Scientist: The target is a DUF302 domain-containing protein from bacteria: MPEELGFEVRLNQPYAQALENVTAALKAEGFGVVTSIDMRATFNEKLGEDFRPYTILGACNPSLAHRMLIQDPVVGLLLPCNVTVEEDAQESSVVRFANPEAILTLGGLQKDSIISEVAREARTRLEQVADALLTS
The starting binder is a nanobody: DVQLQASGGGSVQAGGSLRLSCVASQNVFKYFLAGWYRQVPGSQRERVALIINDETYYAGSVEGRFTISRDNAKNSIYLQMNNLKPEDSAVYYCRALDSGDYWGQGTQVTVSS

A model of the two together, with the target as the first chain:
């Protein structure tokens, strides 16, 4: 994975267990799953193509999102934070987290000190999610 | 606040069947994850059956014997349990997990040999 785009953890867990644990760990850090896209089901339905189990989760911490959107409504183009869960083997899953601080550089939003501070807090909480998954 | 009400437990002899129901006070089972878990006193709660993005997943110990289903019109999920074994005895809990994490109060299942 590109070094500054996000970060990942590998879990010795089946895909469904990883999905459940990621969602619960996100909630424990204040991130609710507000959207989800099952890419395998989507590719099968829309293209008739098989794909490995892969879900894109839209995770939102309402307090952090509210602080960012009050500051600059353009931030909504970069919300919610994406978290992906992929099966790489029957008992192995990969979880990837978008880095909120890196994403803000795309529009110069990192120049706003309030938005940068909130993005840093979001990154810290997502890193705590990743750590919780590795120790559970 | 969202409330989940589990029911349908009871006592049955090995080889028998039971159907658990869980009704929610709001329409929370349609979103991301809904499921059934079970717990024996002194043990951790274990996953039994899940619906995630309309796909079903089962613990290996119950696969082929248990079936989870969902009725969004009734704000409910169900667990059909067939060919019950004494090791299936536990308190069964329903759950909805998305932007919130909601649990039912549990319903006892007891399977005698």
């Amino acid at each position: 994975m590109p070094e500054e785009l996000g970060f990942e953890v590998r879990l010795n867990q089946p895909y469904a267990q990883a999905l459940e644990n990621v969602t619960a760990a996100l909630k424990a850090e204040g991130f609710g799953v507000v959207t989800s896209i099952d890419m395998r089901a989507t590719f099968n339905e829309k293209l008739g193509e098989d794909f490995r189990p892969y879900t894109i989760l839209g995770a939102c911490n309402p307090s952090l999102a509210h602080r960012m959107l009050i500051q600059d409504p353009v931030v909504g183009l970069l919300l919610p934070c994406n978290v992906t869960v992929e099966e790489d083997a029957q008992e192995s899953s990969v979880v990837r987290f978008a880095n909120p601080e890196a994403i803000l550089t795309l529009g110069g939003l990192q120049k706003d000190s309030i938005i940068s501070e909130v993005a840093r807090e979001a990154r810290t909480r997502l890193e705590q999610v990743a750590d919780a998954l590795l120790t559970s | 606040d969202v409330q989940l009400q589990a029911s349908g437990g009871g006592s049955v002899q090995a080889g028998g069947s039971l159907r658990l129901s869980c009704v929610a006070s709001q329409n929370v089972f349609k979103y991301f994850l809904a499921g059934w878990y079970r717990q024996v006193p002194g043990s951790q709660r274990e996953r039994v059956a899940l619906i995630i993005n309309d796909e079903t997943y089962y613990a290996g110990s119950v696969e082929g014997r248990f079936t989870i289903s969902r009725d969004n019109a009734k704000n409910s999920i169900y667990l059909q349990m067939n060919n019950l074994k004494p090791e299936d005895s536990a308190v069964y809990y329903c759950r909805a997990l998305d932007s919130g994490d909601y649990w039912g109060q549990g319903t006892q299942v007891t399977v005698s040999s």
Structures and outcomes alike are computed by a prediction model, not measured, and may not match real binding.
The first edit is L97N, in CDR3, counting residues straight along the chain. The starting design is the reference, and the model can't place it reliably on the target, so I can't say what L97 touches. If L97N were made, would binding to the target suffer?

Colleague: Yes, binding is predicted to suffer, so the reference stays. The variant has no reliable pose either, so no contact explains the drop. N97 swaps a greasy side chain for a polar one, which may be part of it.

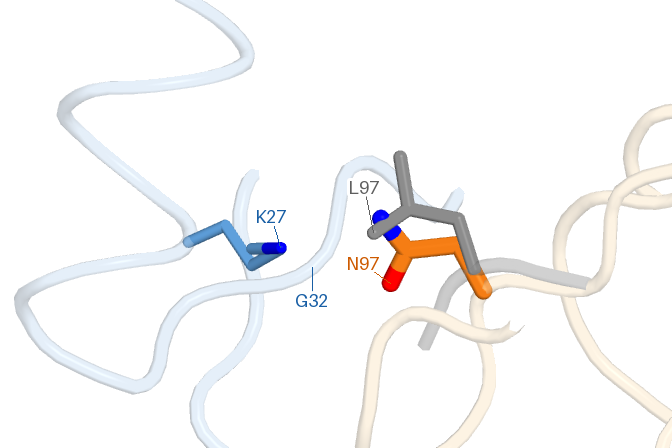
L97N, with the old binder laid onto the new pose: old side chain gray, new one orange, target residues K27 and G32 blue. Each close-up shows one of several predicted models, with close polar atoms joined by dashes; the description keeps to bonds found in a majority of the models.

Scientist: Back to the starting design, then. L50 is in CDR2, and its contacts are just as uncertain. Does binding survive L50R intact?

Colleague: No, it is predicted to weaken, and the edit is dropped. R50 is longer and positively charged where L50 is greasy, so the position may not welcome a charge. With neither pose settled, that is only a guess.

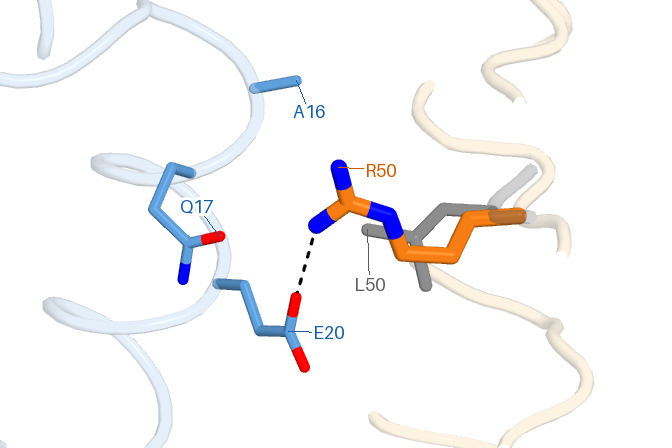
L50R, drawn with target residues A16, Q17 and E20.

Scientist: Staying in CDR2, take I52P. I52 has no dependable contacts in this reference. Rank the variant against it: which binds the target more strongly?

Colleague: The reference is predicted to bind more strongly, so I52 stays. Proline is greasy too, but it stiffens the backbone and has a smaller side chain. Either could hurt, and the uncertain poses can't say which.

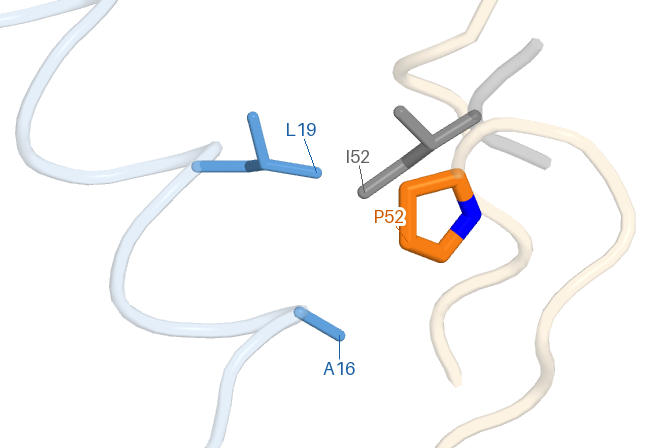
I52P, drawn with target residues A16 and L19.

Scientist: Now S99Y, in CDR3. S99 is small and polar, and Y99 brings a large aromatic ring. What S99 touches is unknown here. Does the S99Y variant enhance binding of the binder to the target?

Colleague: No, the model expects reduced binding, and the reference is unchanged. There is no trustworthy contact before or after. A bulky ring may simply be hard to fit in this loop.

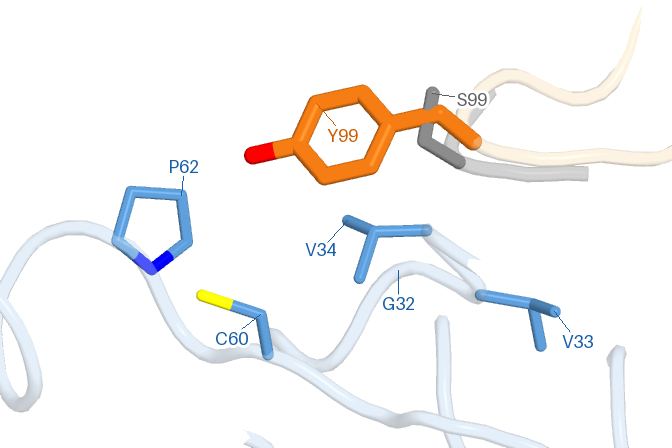
S99Y, drawn with target residues G32, V33, V34, C60 and P62.

Scientist: Back to position 97, with a gentler edit: L97I. Both side chains are greasy and the same size, but isoleucine branches closer to the backbone. The contacts of L97 are still unresolved. Does L97I make this binder stickier to the target?

Colleague: No, less sticky, by prediction, so L97 is kept. Since N97 and I97 both lose, greasiness alone doesn't seem to be enough, and the shape of leucine may matter too. Again, no reliable contact backs that up.

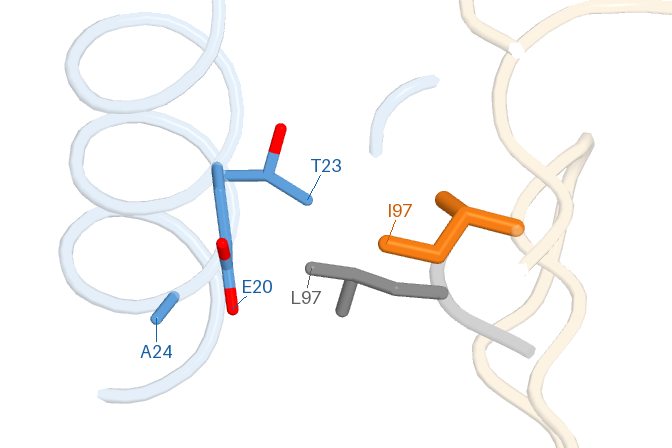
L97I, drawn with target residues E20, T23 and A24.

Scientist: What about G100R, also in CDR3? Glycine has no side chain, so this adds a long, positively charged one. Nothing can be said about G100's surroundings in this reference. If G100R were made, would binding suffer?

Colleague: Yes, binding is predicted to suffer, and G100 remains. The pose is still unsettled, so the contacts offer no explanation. Either the added bulk or the positive charge could be at fault.

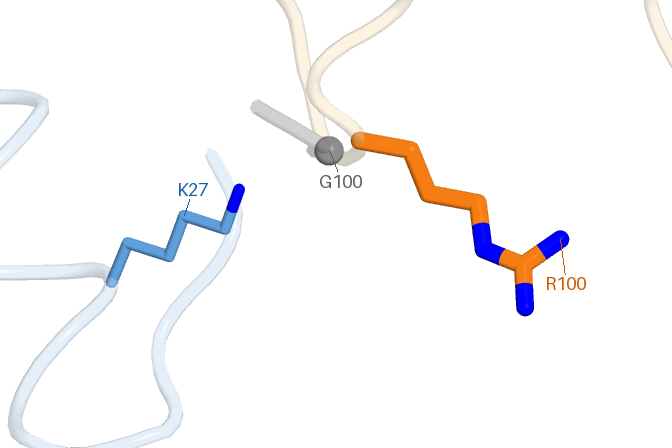
G100R, drawn with target residue K27.

Scientist: Two positions back is D98. D98G removes a negatively charged side chain altogether. The contacts of D98 are unknown in the reference. Does binding survive D98G intact?

Colleague: Yes, and it is predicted to improve, so the D98G variant becomes the reference. It also comes with a pose that can be read: the backbone of G98 hydrogen-bonds with the backbone of target V33. Glycine is small and flexible, which probably helps the loop come this close.

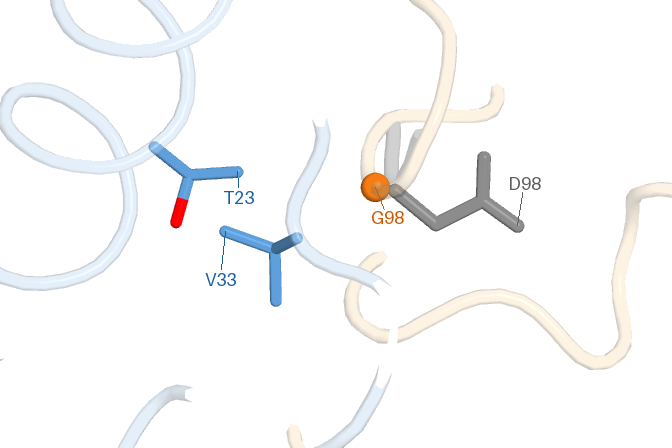
D98G, drawn with target residues T23 and V33.

Scientist: So now there are contacts to discuss. In the new reference, F32 in CDR1 packs against target residues L19, T23, V33, S36 and L57. F32A would cut that ring down to a single methyl group. Rank the two: which binds the target more strongly?

Colleague: The reference is predicted to bind more strongly, so F32 stays. A32 keeps no steady contact with the target. N53 of the binder picks up a hydrogen bond to target T55, but that doesn't appear to make up for it. The likely reason is size: alanine is too small to cover the greasy patch that the ring covers.

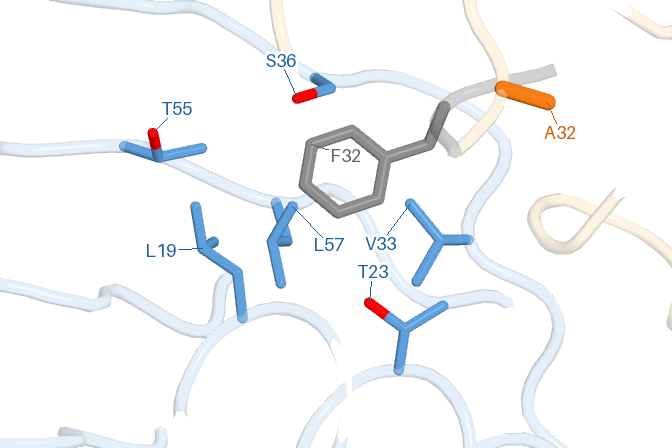
F32A, drawn with target residues L19, T23, V33, S36, T55 and L57.

Scientist: Next, D101K, at the far end of CDR3. D101 makes only slight contact with K27 of the target. The edit turns a negative side chain into a positive one. Does the D101K variant enhance binding of the binder to the target?

Colleague: No, it is predicted to reduce binding by a wide margin, and the reliable pose is lost. The edit is dropped. K101 would put a positive charge near the target's own lysine, and like charges repel. Still, so slight a contact hardly accounts for so large a drop.

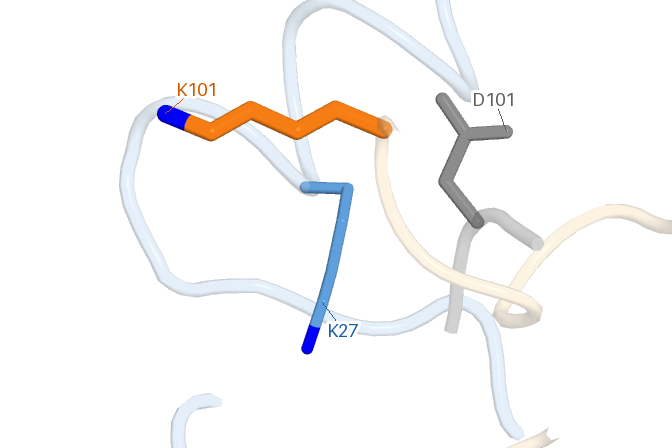
D101K, with the variant laid onto the earlier design's pose and target residue K27 drawn.

Scientist: Then G98W, at the position that was just changed to glycine. G98 holds that backbone-to-backbone hydrogen bond with target V33, and tryptophan is the largest side chain there is. Does G98W make this binder stickier to the target?

Colleague: No, less sticky, by prediction, so G98 stays. The pose is no longer reliable, and the hydrogen bond to V33 can't be counted on. Bulk is the likely problem where the two backbones come close together.

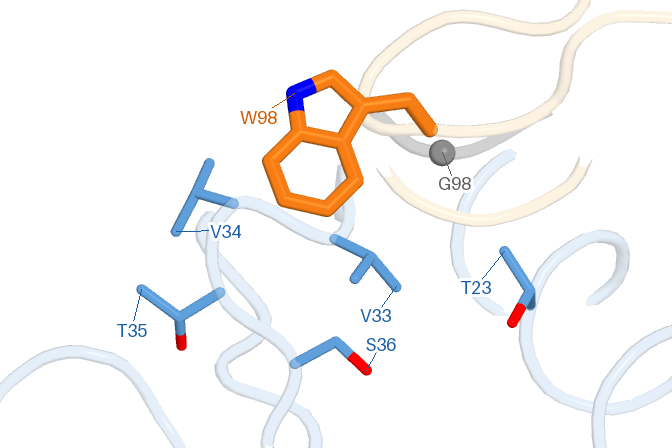
G98W, drawn with target residues T23, V33, V34, T35 and S36.

Scientist: Position 101 again, this time with D101L. It removes the negative charge without adding a positive one. The old residue is the same D101, lightly touching target K27. If D101L were made, would binding suffer?

Colleague: Yes, binding is predicted to suffer badly, and D101 is kept. The variant has no dependable pose. K101 and L101 both lack the negative charge, so the charge itself may be what counts here. The weak contact with K27 doesn't prove it.

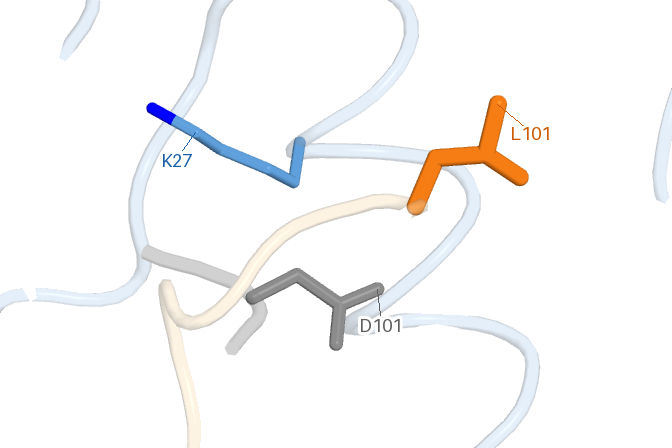
D101L, with the variant laid onto the earlier design's pose and target residue K27 drawn.

Scientist: Let me return to L50 in CDR2, now that there is a pose. It only grazes E20 of the target. L50A keeps the side chain nonpolar but makes it much smaller. Does binding survive L50A intact?

Colleague: No, it is predicted to weaken greatly, with no reliable pose left, so L50 stays. Arginine failed here against the starting design, and now alanine fails too. That fits a position that wants a side chain both greasy and large. The slight contact with E20 doesn't explain the size of the loss.

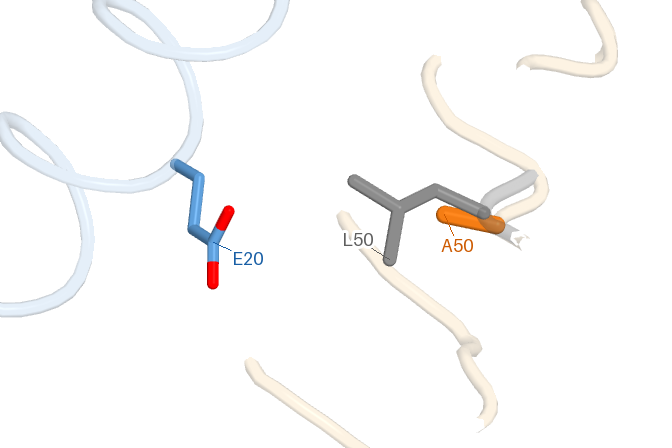
L50A, with the variant laid onto the earlier design's pose and target residue E20 drawn.

Scientist: And Y57Q, also in CDR2? Y57 lays its ring against A16 of the target, and glutamine is polar with no ring. Rank the variant against the reference: which binds the target more strongly?

Colleague: The reference, by a large predicted margin, so Y57 is kept. The variant's pose can't be trusted, and the packing on A16 goes with it. Glutamine probably offers the small, greasy A16 a poorer surface than an aromatic ring does.

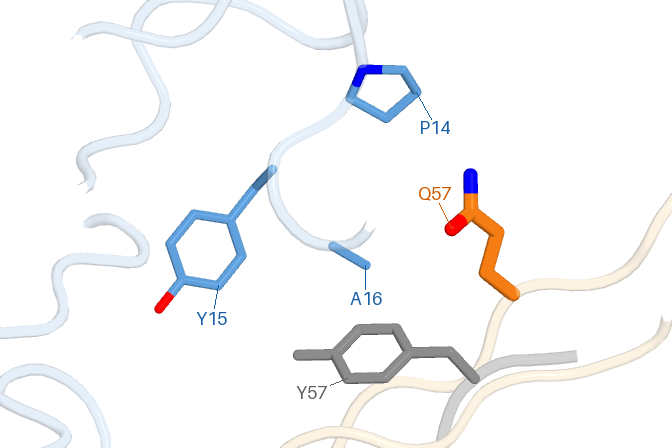
Y57Q, drawn with target residues P14, Y15 and A16.

Scientist: Position 100 again, with the opposite charge: G100D. In the reference, G100 makes only a faint contact with target K27. Does the G100D variant enhance binding of the binder to the target?

Colleague: Yes, it is predicted to enhance binding, and the reference now carries D98G + G100D. D100 forms a salt bridge with K27. The likely reason is charge: a negative side chain attracts the lysine, whereas the earlier G100R would have brought a second positive charge to it.

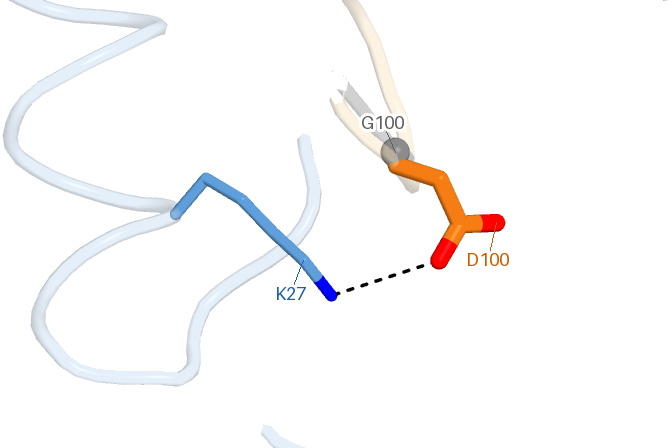
G100D, drawn with target residue K27.

Scientist: Now S99E, between those two edits. The backbone of S99 already hydrogen-bonds to target K27 and to the backbone of target V33. Does S99E make this binder stickier to the target?

Colleague: Yes, stickier, by prediction, and it joins the reference. Both backbone hydrogen bonds remain, and E99 now also packs on V34 of the target. The longer side chain probably gives V34 more to rest against than serine could.

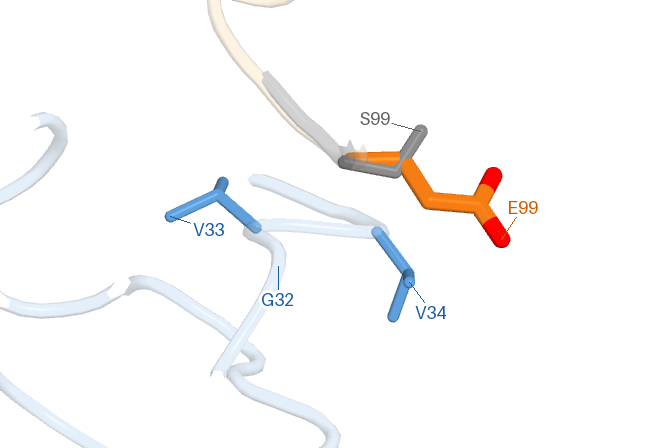
S99E, drawn with target residues G32, V33 and V34.

Scientist: Which design is the overall best, then?

Colleague: The one carrying D98G + S99E + G100D, predicted to bind far better than the start, though its modelled interface is only moderately confident: DVQLQASGGGSVQAGGSLRLSCVASQNVFKYFLAGWYRQVPGSQRERVALIINDETYYAGSVEGRFTISRDNAKNSIYLQMNNLKPEDSAVYYCRALGEDDYWGQGTQVTVSS

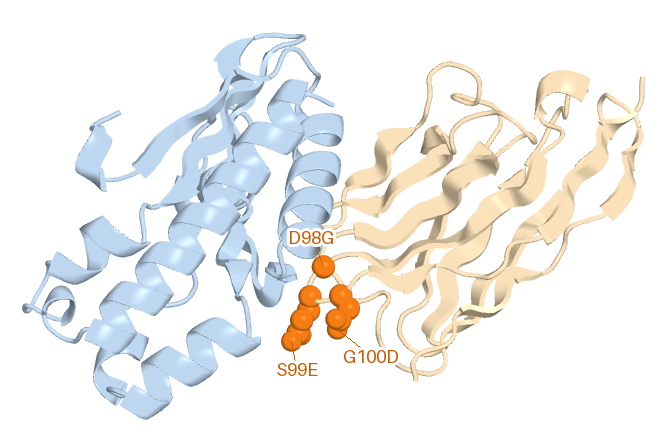
The whole final complex, with the target pale blue, the binder pale orange, and the side chains that differ from the start as orange spheres.

Scientist: So what does this target want from a binder?

Colleague: The predictions favor a CDR3 that runs close along the target's V33. Position 98 should be small: glycine beat aspartate, and tryptophan lost to glycine. At 99, glutamate adds packing on V34 while the backbone holds K27 and V33. Tyrosine failed there, though only against the starting design.

Beside K27, the binder should be negative. D100 pairs with it, and replacing D101 with lysine or leucine was costly. Positive charge near this lysine is best avoided.

The target's greasy patch, around L19, V33 and L57, calls for a large aromatic side chain, which F32 supplies. In CDR2, Y57 should stay aromatic against A16, and L50 should stay large and greasy. I52 packs on A16 and L19 in the final model, so proline is a poor choice there. L97 packs on T23 and A24, and neither asparagine nor isoleucine replaced it well. The evidence on I52P and both L97 edits is softer, because it comes from before there was a readable pose.

Scientist: Is anything in the final interface still untested?

Colleague: Yes. R47 and R95 both form salt bridges with E20 of the target, which suggests positive side chains suit that spot, but no edit tried them. E55 sits near D38 of the target, and two negative charges repel, so a neutral or positive residue there is a reasonable idea. The predictions haven't tested it.